# Reading a minibinder's interface with a barstar domain

The target, a barstar (barnase inhibitor) domain-containing protein from Bacillota: MKISYYDNNEIEYNEFGVLNIDRVYCLDFNNFSNDDWSVLADIYRKLPNQIILDNMEQQMWFGTEGGSEFYLWSSVEPSGLQIVGHLREHDWKHWEKLFHEKIERFPFLDT

The starting minibinder, 91 residues long: HLLTEGDFARNVWILIVAKREIKLNPVDEAVEYFAEVIESFLRALEPDEEEARQMRELLEELRRSRSKAEILDVHERLKEVIYRVMRRKRV

Modelled complex:
């Protein structure tokens, strides 16, 4: 209820012991206030291992897709916030826990 | 005035939604809808003289568009201008 999301893949280890993450958090961006967008940006900076790049379409953590074994990126989509990456379970669980603690205040799509 | 990372995310989301609406609606409705999106960016981003001229030229091209392919081309080119404005105004 408070946090709505779905996984596009089963969360399982790949051939290298790495989780394959493709999740969409069903944030209701149409009902985001300007403050909500600012809070989301603040949340990104508080999550573990943020990578600072000049990328308008994605925020990134841990590494870059294609350049690193481990990475996580986010993309704003019409359906919500997509999170995609390859991480060890511990790193994913730590990032996930912190993220979930910080996004409960946002409007989510009712489905 | 300067733009935060939150402003970037919101503007990117607006562009992504606009692309979807262009694809889903008849050409005449898509043109009218997207024209208002461009006008809104002109007001809200406070582009410089050159950037505003580029955006207004895109608006003129949009109003002459007669296919979704033409509208989507304008969208892609607008995205490039919007990203340039946002990079220049980054906090």
């Amino acid at each position: 209820m408070k946090i709505s999301y779905y996984d596009n893949n089963e969360i399982e280890y790949n051939e290298f012991g790495v989780l394959n993450i493709d999740r969409v958090y069903c944030l209701d961006f149409n009902n985001f206030s300007n403050d909500d967008w600012s809070v989301l940006a603040d949340i990104y900076r508080k999550l573990p291992n943020q990578i600072i790049l000049d990328n308008m379409e994605q925020q990134m953590w841990f590494g870059t897709e294609g350049g690193s074994e481990f990475y996580l990126w986010s993309s704003v989509e019409p359906s919500g916030l997509q999170i995609v990456g390859h991480l060890r379970e511990h790193d994913w669980k730590h990032w996930e826990k912190l993220f979930h603690e910080k996004i409960e205040r946002f409007p989510f799509l009712d489905t | 005035h300067l733009l935060t990372e939150g402003d970037f995310a919101r503007n990117v989301w607006i562009l992504i939604v606009a692309k979807r609406e262009i694809k889903l609606n008849p050409v005449d409705e898509a043109v009218e809808y997207f024209a208002e999106v461009i006008e809104s960016f002109l007001r809200a981003l406070e582009p410089d003289e050159e950037e505003a001229r580029q955006m207004r030229e895109l608006l003129e091209e949009l109003r002459r568009s007669r296919s979704k392919a033409e509208i989507l081309d304008v969208h892609e080119r607008l995205k490039e201008v919007i990203y340039r404005v946002m990079r220049r105004k980054r906090v």

The binder's first helix lies across a site that includes the target's helical Trp37 and Arg45, strand residue Val76, and loop residues Phe29, Asn30 and Pro78. Its fourth helix and the following loop meet target Asp54, Met56 and Glu57. All structures and effects on binding here are computed predictions, not measurements.

Each variant is built from the incumbent, the best design so far, and compared with it.

## The contacts around target Met56 and Trp37

Binder Phe8 rests on target Met56, and binder Arg87 on target Asp54 and Met56. Is Phe8Tyr with Arg87Met favourable or unfavourable for binding?

The pair is predicted to be unfavourable, and the variant has no reliable placement on the target. An added hydroxyl beside methionine or a lost positive charge beside aspartate could be responsible.

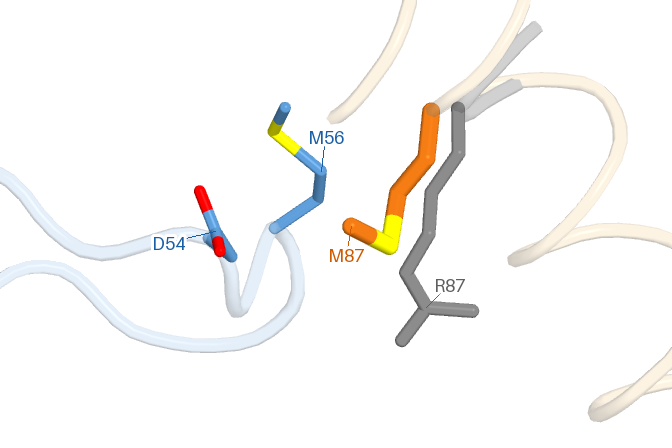
Arg87Met beside target Asp54 and Met56, with the old side chain gray, the new one orange and target residues blue. The close-ups each come from a single predicted structure, whose polar contacts are dashed; the description keeps to bonds found in a majority of the models.

Binder Arg10 hydrogen-bonds to target Asn34 and lies against target Trp37. Does Arg10Phe give better affinity than the incumbent has?

No, predicted affinity is poorer, and the binding mode is uncertain. A rigid, uncharged ring may be a poor substitute for a flexible cation beside tryptophan.

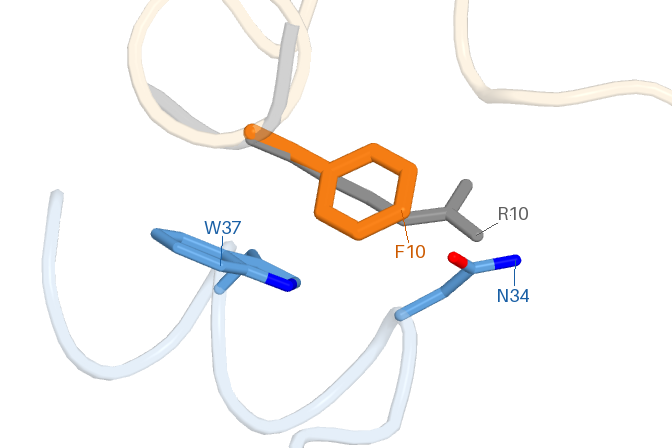
Arg10Phe, overlaid on the earlier pose, with target Asn34 and Trp37.

Binder Trp13 nestles among target Phe29, Asn30, Trp37 and Val76. Is Trp13Leu expected to enhance or reduce affinity?

It is expected to reduce it. No dependable complex emerges, but leucine is probably too small to span the surface that tryptophan covers.

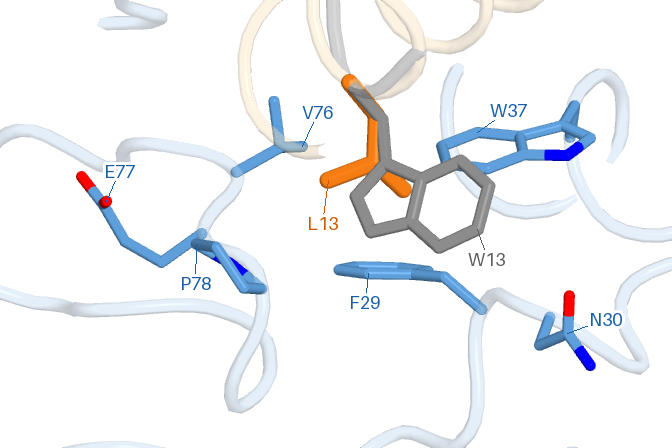
Trp13Leu, overlaid on the earlier pose, with target Phe29, Asn30, Trp37 and Val76.

Trp13Pro removes the same binder ring from that largely hydrophobic patch. Is it favourable or unfavourable?

The prediction is unfavourable, with no clear docking position. Proline offers little surface and lacks the backbone NH that a helix uses, so it may also distort the first helix.

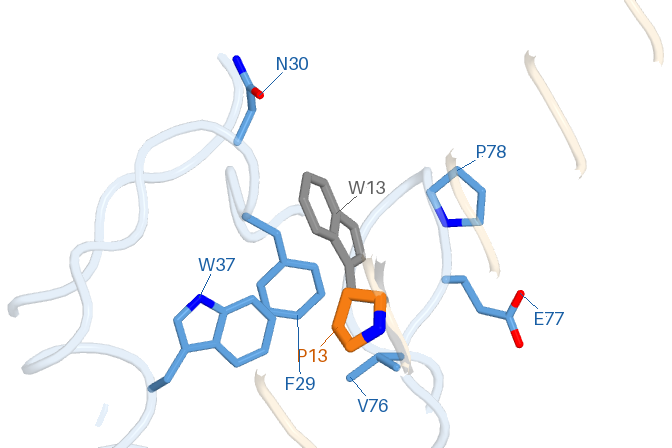
Trp13Pro, overlaid on the earlier pose, near target Phe29, Trp37 and Val76.

Arg10Ile and Trp13Tyr replace two binder side chains that touch target Trp37. Does the pair improve on the incumbent's affinity?

No, computed affinity is poorer, and the new contacts cannot be trusted. Both the lost charge and the smaller ring are plausible causes. The starting design remains the incumbent.

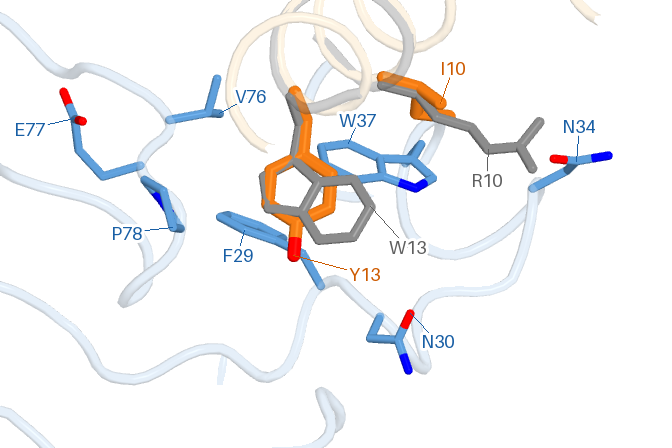
Arg10Ile and Trp13Tyr, overlaid on the earlier pose, with target Phe29, Asn34, Trp37 and Val76.

Binder Ala9 touches target Trp37. Is Ala9Gln expected to be affinity-enhancing or affinity-reducing?

It is expected to be strongly enhancing, and this variant becomes the incumbent. Gln9 keeps the Trp37 contact and reaches target Tyr44, both packing and hydrogen-bonding there. The longer amide side chain apparently uses space that alanine leaves empty, outweighing the loss of binder Arg10's hydrogen bond to target Asn34.

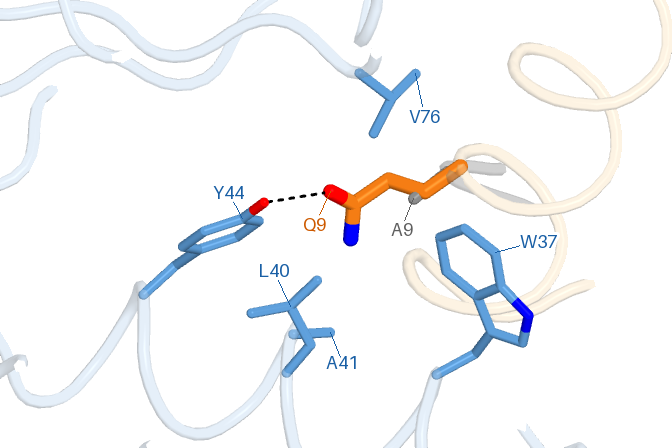
Ala9Gln among target Trp37, Leu40, Ala41, Tyr44 and Val76.

Binder Arg10 still leans on target Trp37. Is Arg10Glu favourable or unfavourable for binding?

It is predicted to be highly unfavourable, leaving no convincing bound arrangement. Since phenylalanine also fares poorly here, the positive charge may matter, perhaps through attraction to the tryptophan ring.

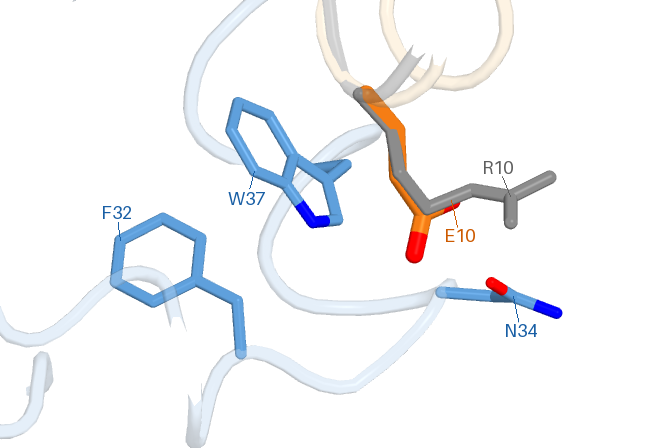
Arg10Glu, overlaid on the earlier pose, with target Phe32, Asn34 and Trp37.

Binder Trp13 contacts target Phe29, Asn30, Trp37 and Val76, and now hydrogen-bonds to the backbone of target Glu77. Does Trp13Phe give better affinity than the incumbent has?

No, modelled affinity is poorer. Phe13 keeps those packing partners but cannot make the hydrogen bond. Other contacts rearrange: binder Val12 leaves target Val76, while binder Lys79 gains a salt bridge to target Glu57. Tryptophan's larger ring and its NH may both contribute.

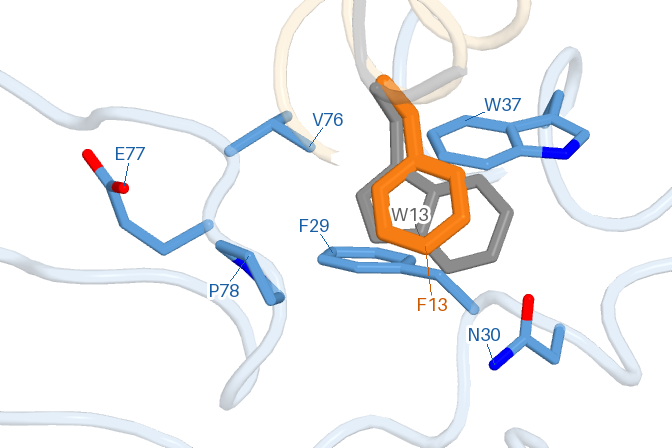
Trp13Phe with target Phe29, Asn30, Trp37, Val76 and Glu77.

## The flanks near target Ala41 and Glu57

Binder Gly6 only grazes target Trp37, Ser38 and Ala41, while binder Arg90 hydrogen-bonds to target Asp54's backbone and touches target Met56. Is Gly6Met with Arg90Val expected to enhance or reduce affinity?

A large reduction is expected, and the binder's position becomes uncertain. Methionine may crowd the target helix, and valine lacks arginine's reach, but this variant cannot separate the effects.

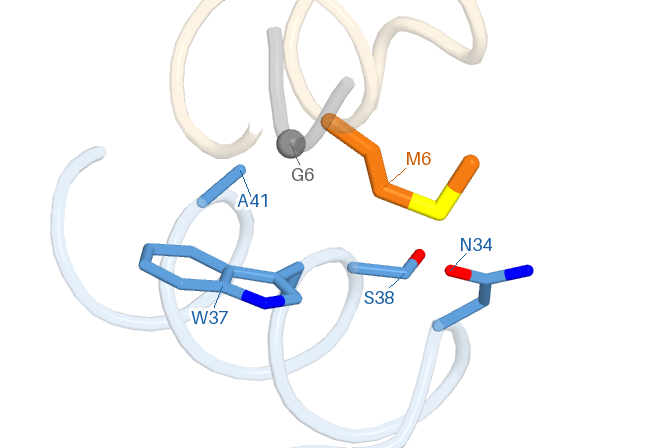
Gly6Met beside target Asn34, Trp37, Ser38 and Ala41.

Tyr83, on the binder's fourth helix, lies against target Glu57. Is Tyr83Arg favourable or unfavourable?

It is computed to be unfavourable. Despite the nearby negative charge, Arg83 finds no lasting partner. Binder Glu5 also loses its salt bridge to target Arg45, and both it and binder Phe8 leave target Met56, although some contacts form elsewhere. The tyrosine ring probably helps seat the binder against this loop.

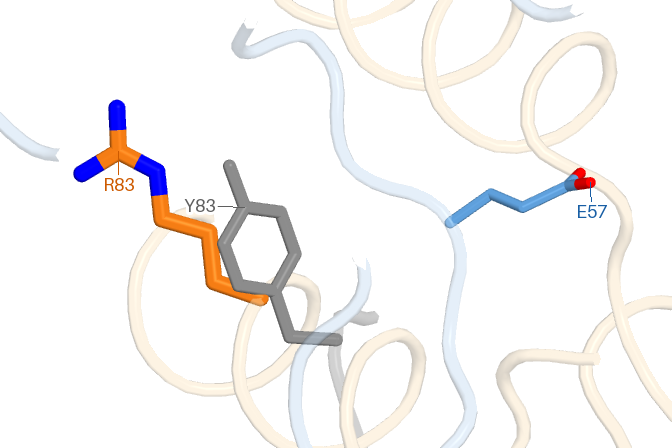
Tyr83Arg beside target Glu57.

Binder Glu5 touches target Ala41 and Met56, forms a salt bridge with target Arg45 and hydrogen-bonds to target Gln59. Does Glu5Leu improve on the incumbent's affinity?

Yes, predicted affinity is far better, and Glu5Leu joins Ala9Gln in the incumbent. Leu5 fits against target Ala41, Tyr44, Glu57 and Gln59, while binder Gln9 gains a hydrogen bond to Gln59 and contact with target Val76. Leucine is easier to bury than a charged carboxylate, which may explain the gain. It comes despite losses elsewhere, including binder Trp13's hydrogen bond.

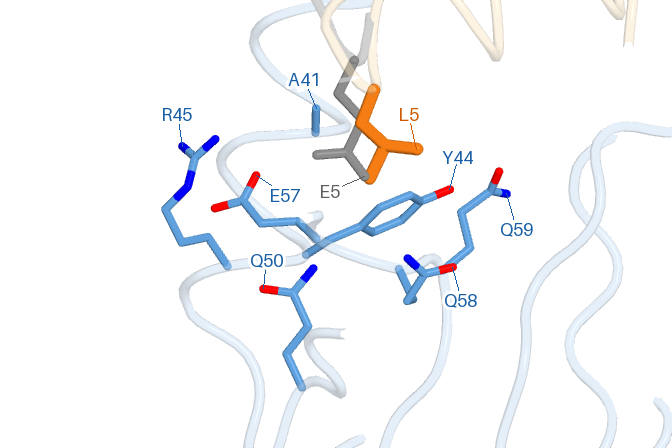
Glu5Leu among target Ala41, Tyr44, Arg45, Glu57 and Gln59.

## The surface from target Tyr44 to Val76

Binder Gln9 now touches target Trp37 and Val76 and hydrogen-bonds to target Tyr44 and Gln59, while binder Trp13 covers its usual patch plus target Pro78. Is Gln9Thr with Trp13Tyr expected to enhance or reduce affinity?

It is expected to reduce it sharply, with no credible pose. Threonine probably cannot reach glutamine's partners, and tyrosine covers less surface than tryptophan, so either could contribute.

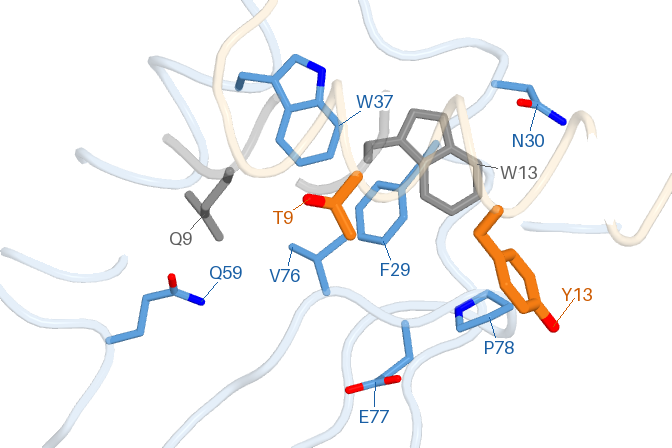
Gln9Thr and Trp13Tyr, overlaid on the earlier pose, with target Phe29, Trp37, Gln59 and Val76.

Binder Phe8 now just brushes target Gln59, and binder Ile16 rests on target Val76, Glu77 and Pro78. Is Phe8Ile with Ile16Asn favourable or unfavourable?

The pair is predicted to be favourable, and both mutations are carried forward. The binder shifts, with Ile8 against target Met56 and Asn16 hydrogen-bonded to target Val76's backbone. Binder Gln9 trades its bond to target Gln59 for one to Met56's backbone, binder Trp13 regains its backbone bond, and binder Leu5 leaves target Tyr44 and Glu57. Better pairing with the target backbone may explain the gain, though neither mutation can be credited alone.

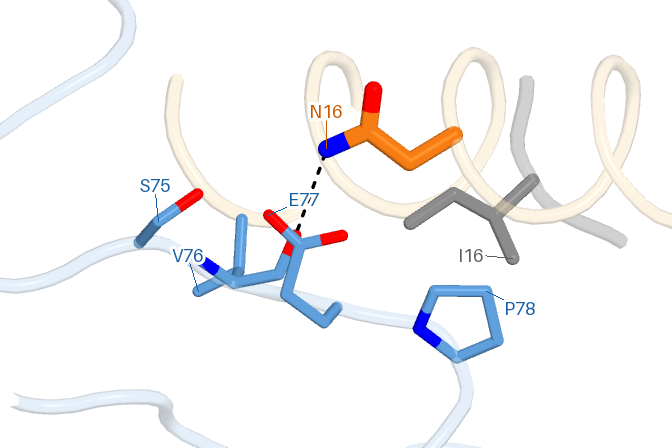
Ile16Asn beside target Ser75, Val76, Glu77 and Pro78.

Binder Gln9 touches target Trp37 and bonds to target Tyr44 and Met56, while binder Arg90 forms a salt bridge with target Asp54. Does Gln9Lys with Arg90Glu give better affinity than the incumbent has?

No, predicted affinity is far poorer, and the complex is poorly defined. Lysine could bury a charge where a neutral amide fits, and glutamate could repel Asp54.

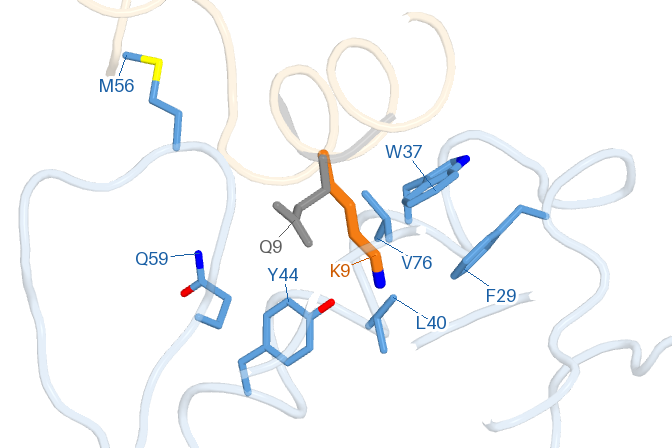
Gln9Lys, overlaid on the earlier pose, with target Trp37, Tyr44, Met56 and Gln59.

## The rim at target Pro78 and Asp54

Binder Arg20 lies against target Pro78. Is Arg20Lys expected to be affinity-enhancing or affinity-reducing?

It is expected to be neither, so the incumbent stays. Lys20 makes the same contact, suggesting that either long side chain supplies enough hydrocarbon surface for the proline.

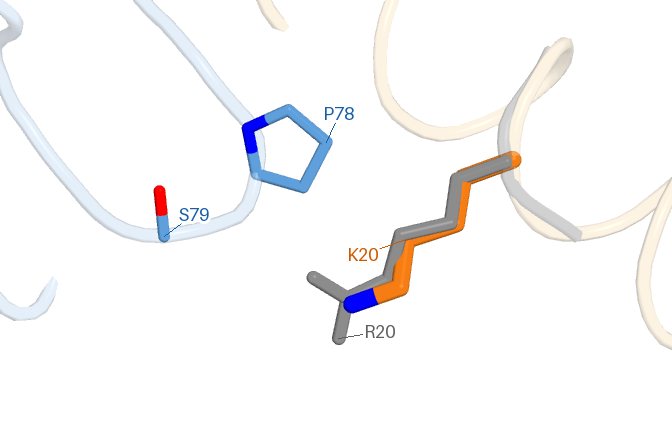
Arg20Lys beside target Pro78 and Ser79.

Arg90Ala removes the binder loop's salt bridge to target Asp54. Is it favourable or unfavourable?

Neither; it looks neutral in the prediction and is not kept. Ala90 has no consistent target contact. The bridge probably adds little, as is common for ion pairs exposed to water.

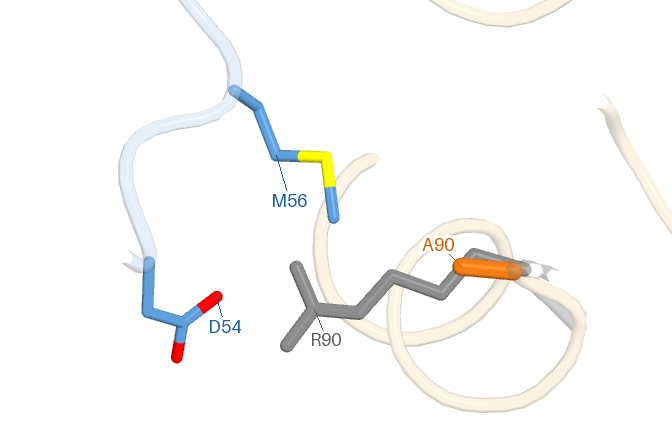
Arg90Ala near target Asp54 and Met56.

Arg20Lys and Arg90Glu together alter the binder's contacts with target Pro78 and Asp54. Do they improve on the incumbent's affinity?

No, computed affinity is about equal, and the incumbent is unchanged. Lys20 still meets Pro78, while Glu90 sits near the like-charged Asp54 at little apparent cost. This tolerance points to Gln9Lys as the main cause of the earlier loss when paired with Arg90Glu.

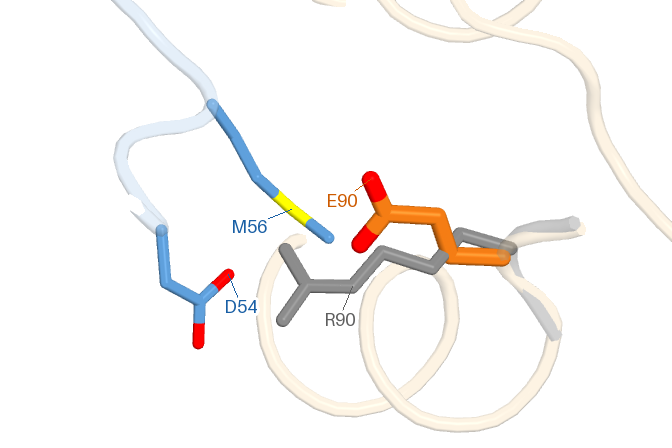
Arg90Glu near target Asp54 and Met56.

## The contact face of the binder's first helix

Binder Leu5 touches target Ala41 and Gln59, and binder Trp13 contacts target Phe29, Asn30, Trp37, Val76 and Glu77. Is Leu5Phe with Trp13Gln expected to enhance or reduce affinity?

It is expected to reduce it greatly, and no trustworthy arrangement results. Losing the large ring is a likely cause, given the other variants at position 13, but phenylalanine may also be too bulky at position 5.

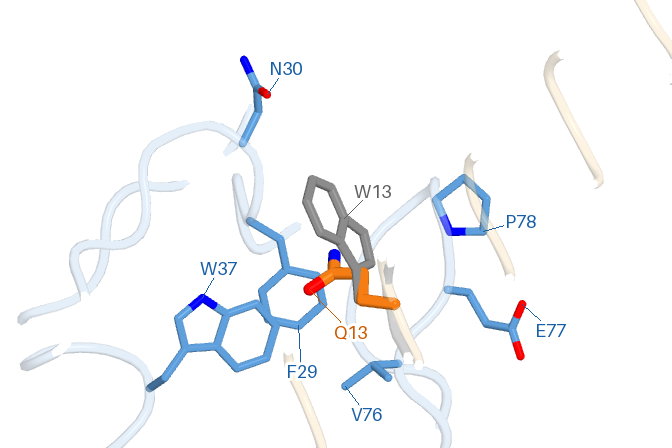
Trp13Gln, overlaid on the earlier pose, with target Phe29, Asn30, Trp37, Val76 and Glu77.

## What this target wants from a binder

The best design carries Glu5Leu, Phe8Ile, Ala9Gln and Ile16Asn. Its interface is modelled with confidence, and it is predicted to bind far better than the starting design.

Its sequence: HLLTLGDIQRNVWILNVAKREIKLNPVDEAVEYFAEVIESFLRALEPDEEEARQMRELLEELRRSRSKAEILDVHERLKEVIYRVMRRKRV

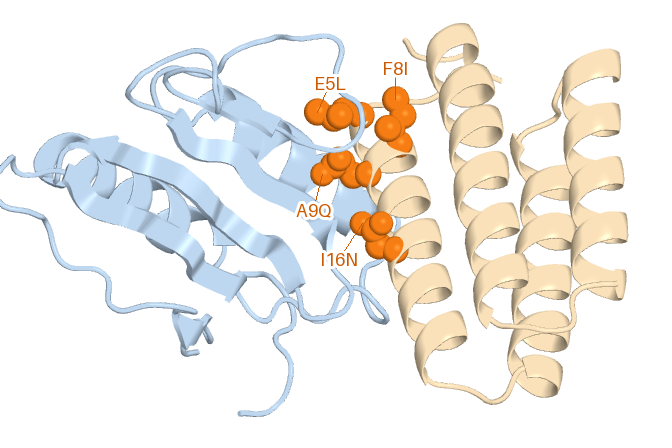
The whole final complex, with the target pale blue, the binder pale orange and side chains that differ from the start as orange spheres.

The predictions favour an interface carried mainly by the binder's first helix. Position 13 needs tryptophan's broad ring among target Phe29, Trp37 and Val76. Position 9 benefits from a neutral amide long enough to reach target Tyr44, position 5 from leucine beside target Ala41, and position 10 from arginine against target Trp37. Binder Ile8 and Asn16 are favoured as a pair, supplying hydrophobic contact with target Met56 and a hydrogen bond to the target backbone. On the fourth helix, Tyr83 suits target Glu57 better than arginine does.

At the rim, binder position 20 accepts lysine, and position 90 tolerates losing or reversing its charge. The predictions argue against shrinking binder Trp13, making position 10 acidic or replacing it with phenylalanine and, less directly, putting lysine at position 9. Bulk at position 6 is also suspect, though that evidence comes only from a double mutation.